Mutating a nanobody against a PIG-L deetylase family protein

The target is a PIG-L deacetylase family protein from Eubacteriales: MNVLAIGAHPDDIDIYAGGTMLRYAARGDTVKFCVVTSGNIGHYDYDRAELAAKRKEEQLHAAAVVGAETLFLGMDERIVDDNPTRDAIVNAIRWADPDVIFTHWPDDSSVDHHVIGTIVKQALLCLKWKNQKTEYPPISKLPKVFFWEPNGGFHYQPEQYVDITDQMERKRAMLACHKSQVELEQDYMHAIEAMGMYRGLQAGYAYAEGFKAHLSFENPPDYKLLP

The starting nanobody, numbered sequentially along its chain: QVQLQESGGGLVQPGGSLRLSCAASGRTDNRYAASWFRQAPGKEREFVAVAFWSDGETFYADSVQGRFTVSRDDAKNTVYLQMNSLKPEDTAVYYCAIRIAPSEDLVRVYWGQGTQVTVSA

Predicted complex (target, then binder):
Amino acid sequence: MNVLAIGAHPDDIDIYAGGTMLRYAARGDTVKFCVVTSGNIGHYDYDRAELAAKRKEEQLHAAAVVGAETLFLGMDERIVDDNPTRDAIVNAIRWADPDVIFTHWPDDSSVDHHVIGTIVKQALLCLKWKNQKTEYPPISKLPKVFFWEPNGGFHYQPEQYVDITDQMERKRAMLACHKSQVELEQDYMHAIEAMGMYRGLQAGYAYAEGFKAHLSFENPPDYKLLP
Amino acid sequence: QVQLQESGGGLVQPGGSLRLSCAASGRTDNRYAASWFRQAPGKEREFVAVAFWSDGETFYADSVQGRFTVSRDDAKNTVYLQMNSLKPEDTAVYYCAIRIAPSEDLVRVYWGQGTQVTVSA
Repeated sequence: MNVLAIGAHPDDIDIYAGGTMLRYAARGDTVKFCVVTSGNIGHYDYDRAELAAKRKEEQLHAAAVVGAETLFLGMDERIVDDNPTRDAIVNAIRWADPDVIFTHWPDDSSVDHHVIGTIVKQALLCLKWKNQKTEYPPISKLPKVFFWEPNGGFHYQPEQYVDITDQMERKRAMLACHKSQVELEQDYMHAIEAMGMYRGLQAGYAYAEGFKAHLSFENPPDYKLLP
Repeated sequence: QVQLQESGGGLVQPGGSLRLSCAASGRTDNRYAASWFRQAPGKEREFVAVAFWSDGETFYADSVQGRFTVSRDDAKNTVYLQMNSLKPEDTAVYYCAIRIAPSEDLVRVYWGQGTQVTVSA
């Protein structure tokens, strides 16, 4: 399978879906990351250009643990829901030619998470149309879309859980690659650990990541409870 | 485009050493990183080690830290994994992967076919 994860900032994919990406890679699936912004605002000690370069390297270190190809769109934080941004995300999806996409839940406190989650779910209609012109060609098979949880998990109940108990060591290694963020946030690693344990408790595992499926005419529900 | 061939695998006793080689052919300009993964029978593929050309950093899985070393010979387009103090749990097929940045926006990954390492008495 071709798996695409689209994150707003360096580290987002690793935080919310790193264990799931590790599981796909362990199966021998192709895993691709698209990182939309450079993350160039979120630090006290680096200027914007320094931070963008540093966070790009940090994300590449984390992607190496998965073995993921990575595409950087290089946008500044506080992205706008406009045609250039929509076209760039459609192009990234066409580049990956995915069977499944993971991205942000749109009801999130971060404007970047909200905008990206909204654009991705709306991009499905456009992927096959030749008149939506991008560098990469239209794709004929529409991917399934899953949303990972928002910041803090507030007002979010997962519909599907992925057991990541055996991936937690490697997930911690991915997260530790983001040194600019680990040094900035005293509880960074602890909070991500707690998130995994809480979703694990809900699902009957030591650790889990939680997701919701995007449902539409293009991606109808799959209600095969009894095969 | 880019083809990778691992070699240097084999049978070794516990406590022994092996050096794996990964020879790259084709277009290898703008090499960014080289990494090693492994997969034991009935187990997941797991990360072993990575070395970056961009900043000279190396990373190792906890299970191999201090025993394995990644190195390279750029003139030969070859990446190495030196494996010392080998244990039975190191038995796996070892894969190399080379990351190439054809542009500032994209890092691609190319995989080798794998080489078997068996550690047993």

All structures and binding effects described here are computed predictions, not experimental measurements.

The V107L mutant is predicted to associate far less readily than the starting design, our first template. In the binder's CDR3, Val107 rests against target Leu60 and pairs its backbone with target Thr70. The leucine version cannot be placed reliably on the target, so there are no new contacts to interpret. Valine stays.

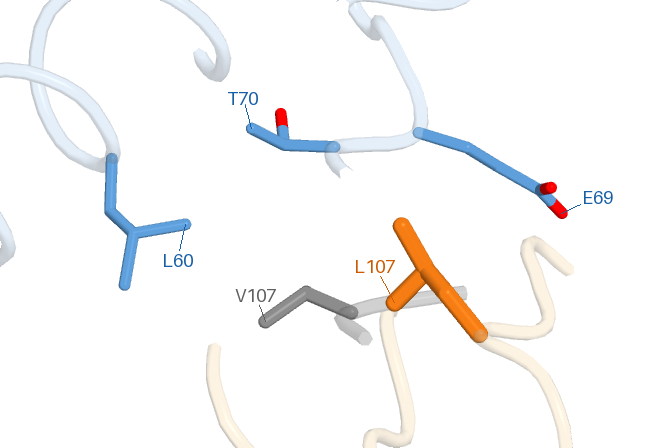
V107L laid onto the template's pose near target Leu60, Glu69 and Thr70, with the old side chain gray, the new one orange and target residues blue. Here and below, any dashes link polar atoms that lie close in one sampled model; the text counts only contacts that most of the models share.

Relative to the template, F52Y/D105Y is predicted to strongly disfavor complex formation. Binder Phe52, in CDR2, lies against target His61 and Ala64, while Asp105, in CDR3, makes a main-chain hydrogen bond with target Phe72. This mutant has no dependable binding geometry, and we cannot apportion the loss between its mutations. It is set aside.

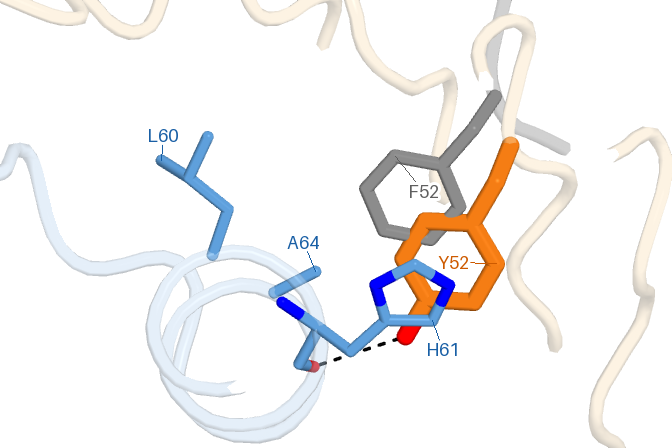
F52Y beside target Leu60, His61 and Ala64.

Taken as a pair, F52Y/R99N appears to favor predicted binding by a large margin. Binder Tyr52 keeps the ring's contacts with target His61 and Ala64 and adds a hydrogen bond to the His61 backbone. In CDR3, Arg99 packs against target Ala64 and bonds to its backbone, whereas Asn99 only grazes target Ala64 and Ala68. The binder framework also adjusts: Arg45 meets target Ala26, the Asp62 backbone bonds to target Glu169, and Phe37 leaves target Gly67. The added hydroxyl or the removal of a long, charged side chain could each help, but neither is tested alone. This mutant becomes the template.

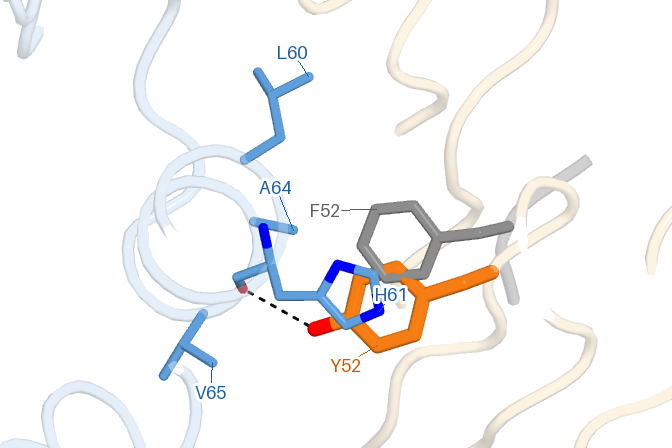
F52Y among target Leu60, His61, Ala64 and Val65.

For A101L, the computed verdict is a loss. Ala101 in CDR3 has no persistent contact with the target, and leucine only brushes target Leu60. Meanwhile, binder Phe37 loses its packing against target Val66, as does binder Arg108 against target Glu69. The extra bulk may unsettle the fit while burying little surface, and alanine is retained.

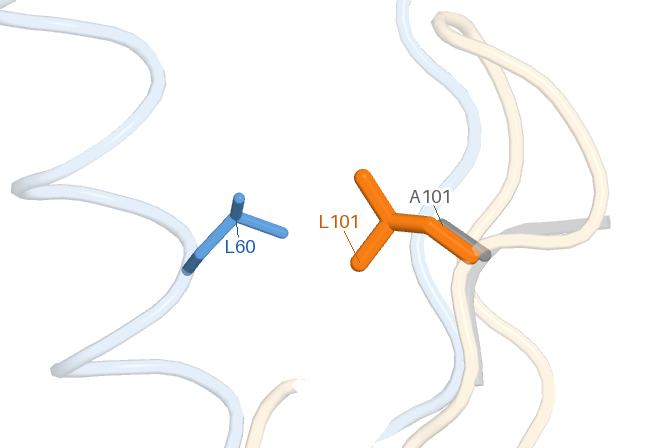
A101L with target Leu60.

L106I/R108Q is worth a look, because it impairs predicted binding. In CDR3, Leu106 nestles against target Leu71 and Trp95, and Arg108 lies along target Glu69. Ile106 makes only glancing contacts with target Thr70, Leu71, Trp95 and Tyr136, and Gln108 scarcely reaches Glu69. Moving the hydrophobic branch toward the backbone may spoil the fit, and removing a positive charge beside a glutamate could also cost something. Neither mutation is kept.

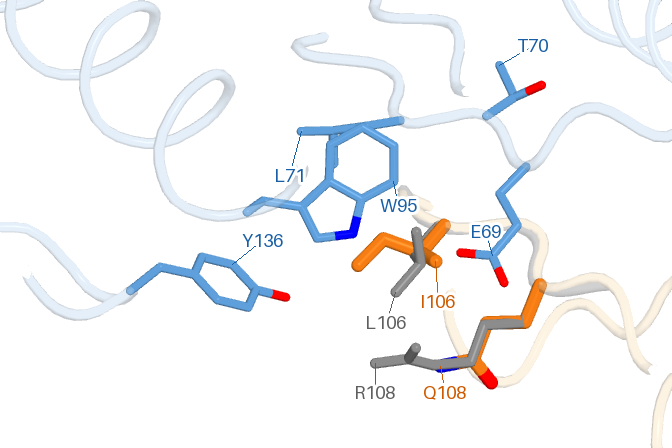
L106I/R108Q with target Glu69, Thr70, Leu71, Trp95 and Tyr136.

The V107A mutant is expected to associate about as readily as the template. Binder Ala107 gives up valine's contact with target Leu60 but preserves the backbone pairing with target Thr70. Elsewhere, binder Tyr32 loses hydrogen bonds to target Glu57 and His61, binder Phe37 leaves target Val66, and binder Ser54 gains a bond to His61. Valine's packing thus seems dispensable, or at least compensated. The template is unchanged.

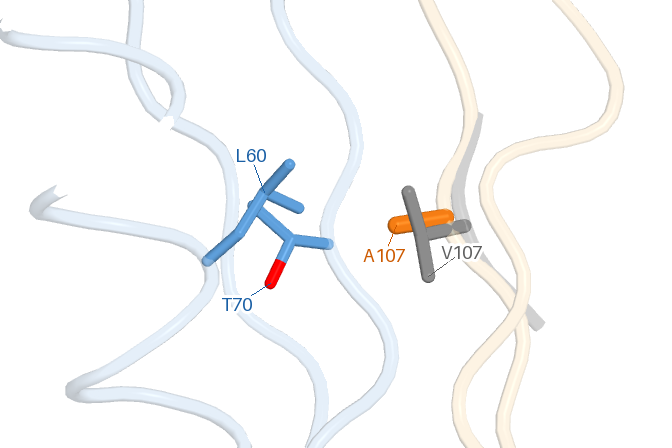
V107A beside target Leu60 and Thr70.

Compared with the template, Y32I/R108N seems to disfavor the modelled complex. Tyr32, in CDR1, contacts target Leu60 and His61 and hydrogen-bonds to His61 and the target's Glu57 backbone; isoleucine retains only Leu60. Binder Asn108 largely loses arginine's contact with target Glu69. Other contacts shift both ways, with binder Ser54 replacing Asp55 as a partner for target His61, for example. Either mutation could be responsible, and both are dropped.

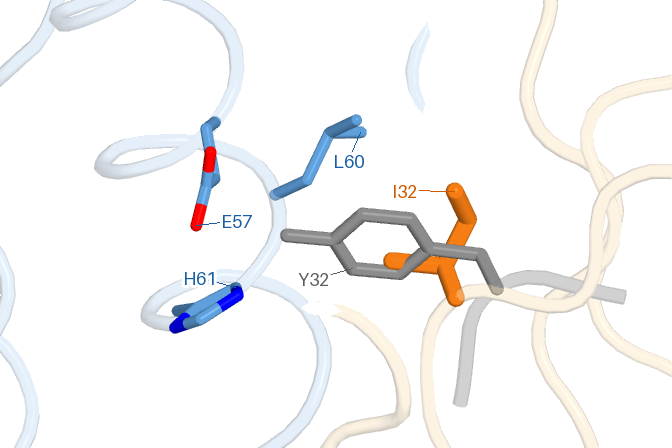
Y32I with target Glu57, Leu60 and His61.

Taken on its own, now in the F52Y/R99N template, V107L appears to disfavor predicted binding strongly. This time the complex can be modelled, and binder Leu107 keeps both of valine's interactions, with target Leu60 and the Thr70 backbone. The contacts therefore do not explain the loss. Since alanine is tolerated, limited room for a larger side chain is a reasonable guess. Val107 remains.

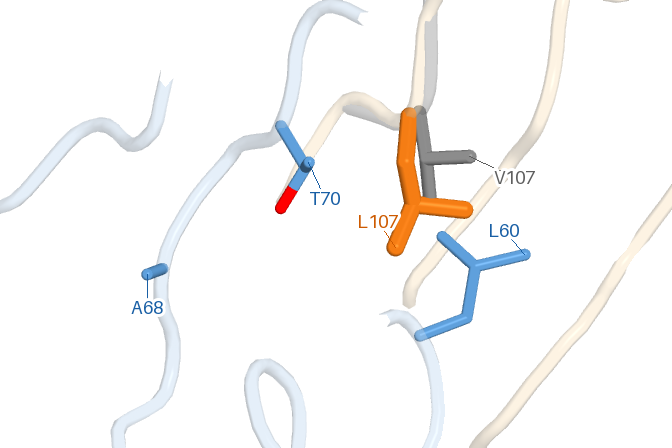
V107L with target Leu60, Ala68 and Thr70.

The prediction for V109G is a large loss. Val109, in CDR3, holds target Glu69 through both packing and a hydrogen bond from its own backbone, while glycine hardly touches it. New contacts elsewhere, including a salt bridge from binder Glu44 to target Arg23 and packing of binder Trp111 against target Gly67, do not compensate. Valine favors an extended backbone and glycine is very flexible, so the mutation may loosen the segment running along the target's strand. The template keeps valine.

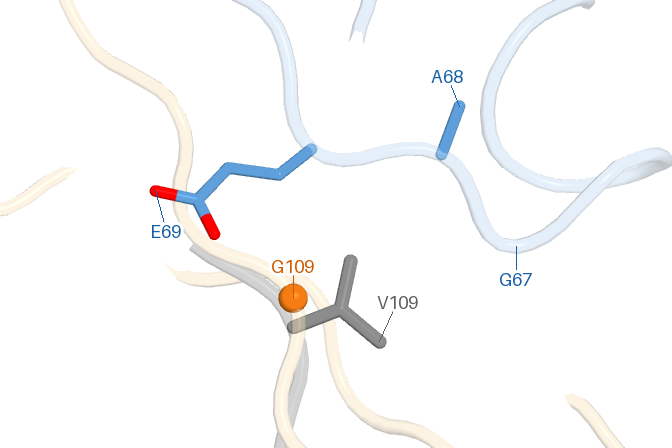
V109G beside target Gly67, Ala68 and Glu69.

R108F/V109S severely impairs predicted binding. Binder Arg108 and Val109 both engage target Glu69, and this mutant exchanges the positive charge for an aromatic ring and the branched hydrophobic side chain for a small polar one. No trustworthy pose emerges, so a weakened hold on Glu69 is only an inference. The pair is not carried forward.

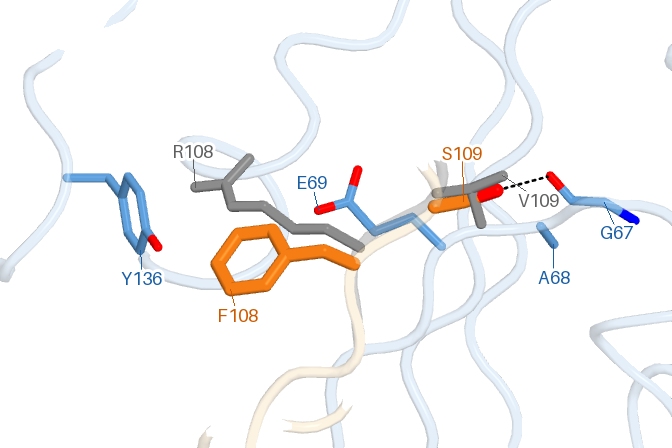
R108F/V109S with target Gly67, Ala68, Glu69 and Tyr136.

The D105Y/V107L mutant is predicted to associate less readily than the template. Binder Tyr105 keeps the backbone bond to target Phe72, and binder Leu107 keeps the contacts with target Leu60 and Thr70, but the intervening Leu106 slips off target Leu71. The loss is smaller than with V107L alone on this template, so tyrosine may offset part of leucine's cost, though the contacts do not show how. The template stands.

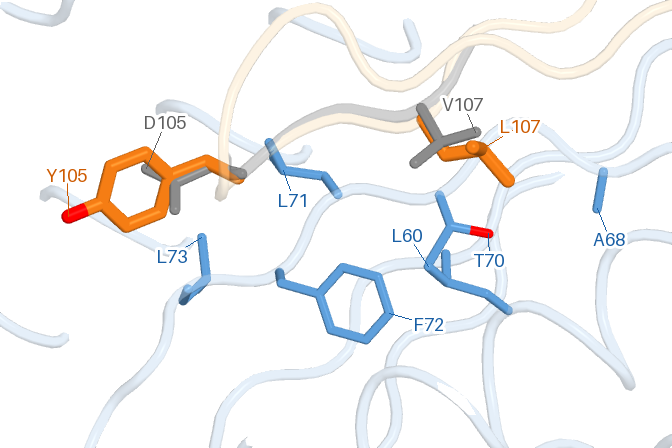
D105Y/V107L with target Leu60, Ala68, Thr70, Leu71, Phe72 and Leu73.

Relative to the template, D55T/V109N is computed to disfavor complex formation heavily. Asp55, in CDR2, bonds to target His61 but sits near the like charge of target Glu57; threonine removes both the repulsion and the bond. Binder Asn109 retains valine's interactions with target Glu69 and adds packing and a hydrogen bond at target Gly67. Among other shifts, binder Tyr32 loses both its hydrogen bonds to the target. Asparagine's weaker preference for strand geometry might matter, as suggested for glycine, but D55T may contribute too. Both are discarded.

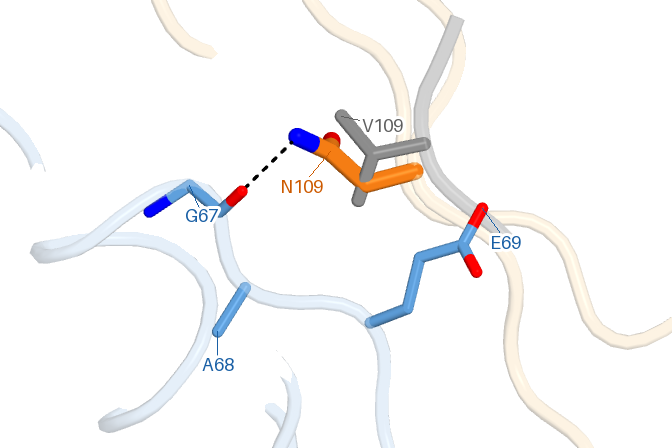
V109N beside target Gly67, Ala68 and Glu69.

By itself, Y32K appears to favor predicted binding. Binder Lys32 still leans on target Leu60 but gives up tyrosine's contacts with target Glu57 and His61. Binder Ser54 takes over from Asp55 in bonding to target His61, and binder Tyr52 loses its packing against target Ala64. These changes do not obviously explain a gain. Isoleucine, tried alongside R108N, keeps the same Leu60 contact, so lysine's charge may be what helps near the acidic target Glu57, although no salt bridge appears. Y32K joins the template.

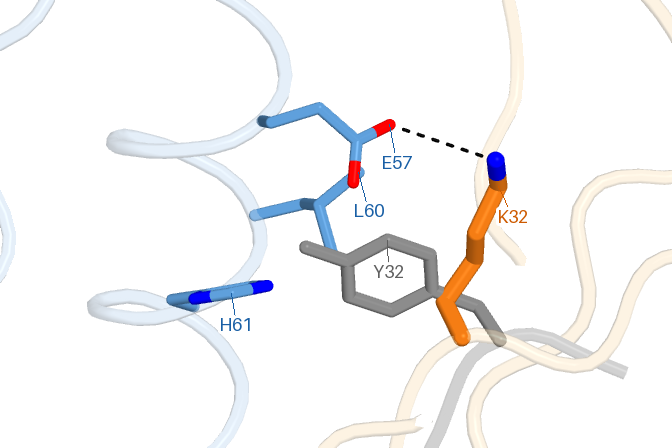
Y32K with target Glu57, Leu60 and His61.

For N99Y, the computed verdict is roughly neutral. Binder Asn99 only skims target Ala64 and Ala68, whereas tyrosine bonds to the Ala64 backbone and covers target Ala64 and Gly67. The original arginine makes similar contacts with Ala64, which suggests that closer contact from this position brings little net benefit. Asparagine stays.

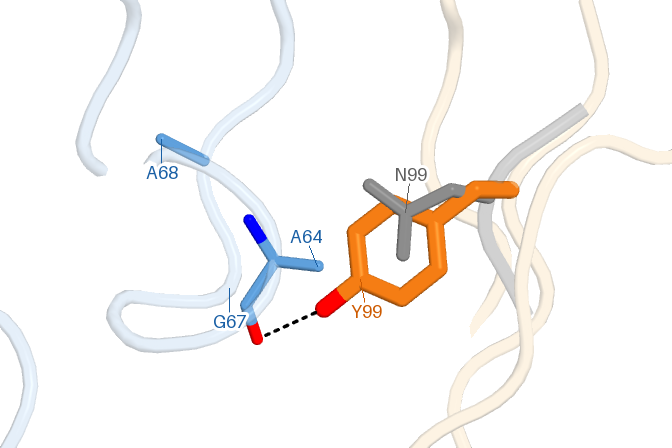
N99Y with target Ala64, Gly67 and Ala68.

Y52R/F59L deserves a look, because it weakens modelled binding. In CDR2, Arg52 still lies against target His61 but lacks tyrosine's hydrogen bond to its backbone, and Leu59 contacts His61 instead of Phe59's partner, target Ala173. Binder Val50 also meets His61, while binder Ser54 loses its bond there and binder Arg45 its packing against target Ala26. The aromatic rings may fit these helices better, though their effects are not separated. Neither mutation is adopted.

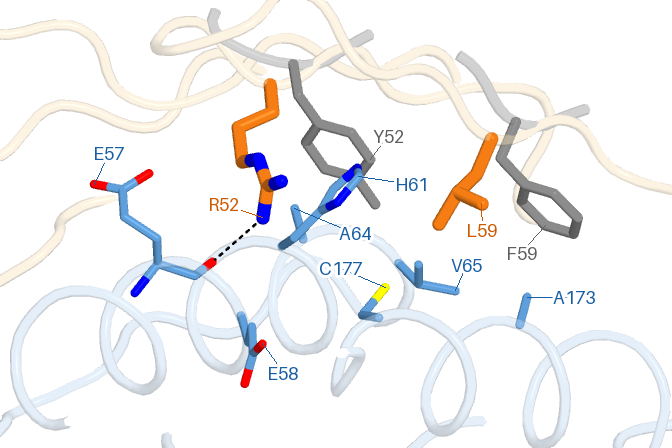
Y52R/F59L with target Glu57, Glu58, His61, Ala64, Val65, Ala173 and Cys177.

The best design overall is Y32K/F52Y/R99N, predicted to bind far better than the start and with a confidently modelled interface: QVQLQESGGGLVQPGGSLRLSCAASGRTDNRKAASWFRQAPGKEREFVAVAYWSDGETFYADSVQGRFTVSRDDAKNTVYLQMNSLKPEDTAVYYCAINIAPSEDLVRVYWGQGTQVTVSA

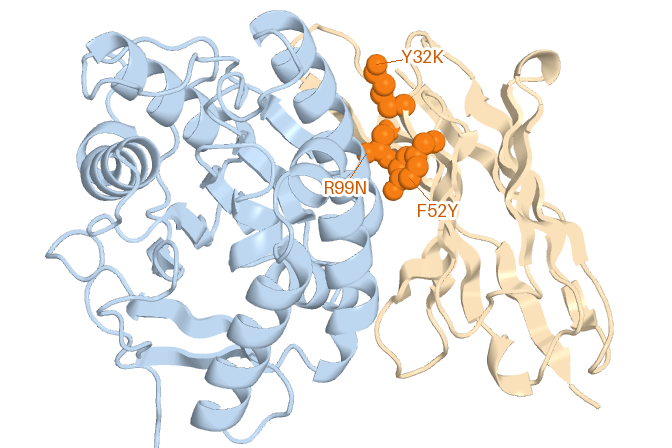
The whole final complex, with the target pale blue, the binder pale orange and the Y32K/F52Y/R99N side chains as orange spheres.

The predictions favor a binder whose CDR3 runs along the target's strand, with the backbones of binder residues 105, 107 and 109 bonding to target Phe72, Thr70 and Glu69. They favor valine or alanine at 107 and valine at 109. Binder Leu106 against target Trp95 and Arg108 salt-bridged to target Glu69 also look worth preserving, although their replacements all come in double mutants. A further salt bridge joins binder Glu104 to target Lys56.

Against the target's helices, the preferred binder has lysine at 32 beside target Leu60, tyrosine at 52 and serine at 54 bonding to target His61, and phenylalanine at 59 on target Ala173, with either asparagine or tyrosine at 99. Framework Phe37 and Phe47 cover target Val66 and Val65, but their importance is untested. The clearest things to avoid in the binder are leucine at 107 or 101 and glycine at 109; serine and asparagine at 109 are also suspect. Additional contacts alone are a poor guide to predicted binding on this surface.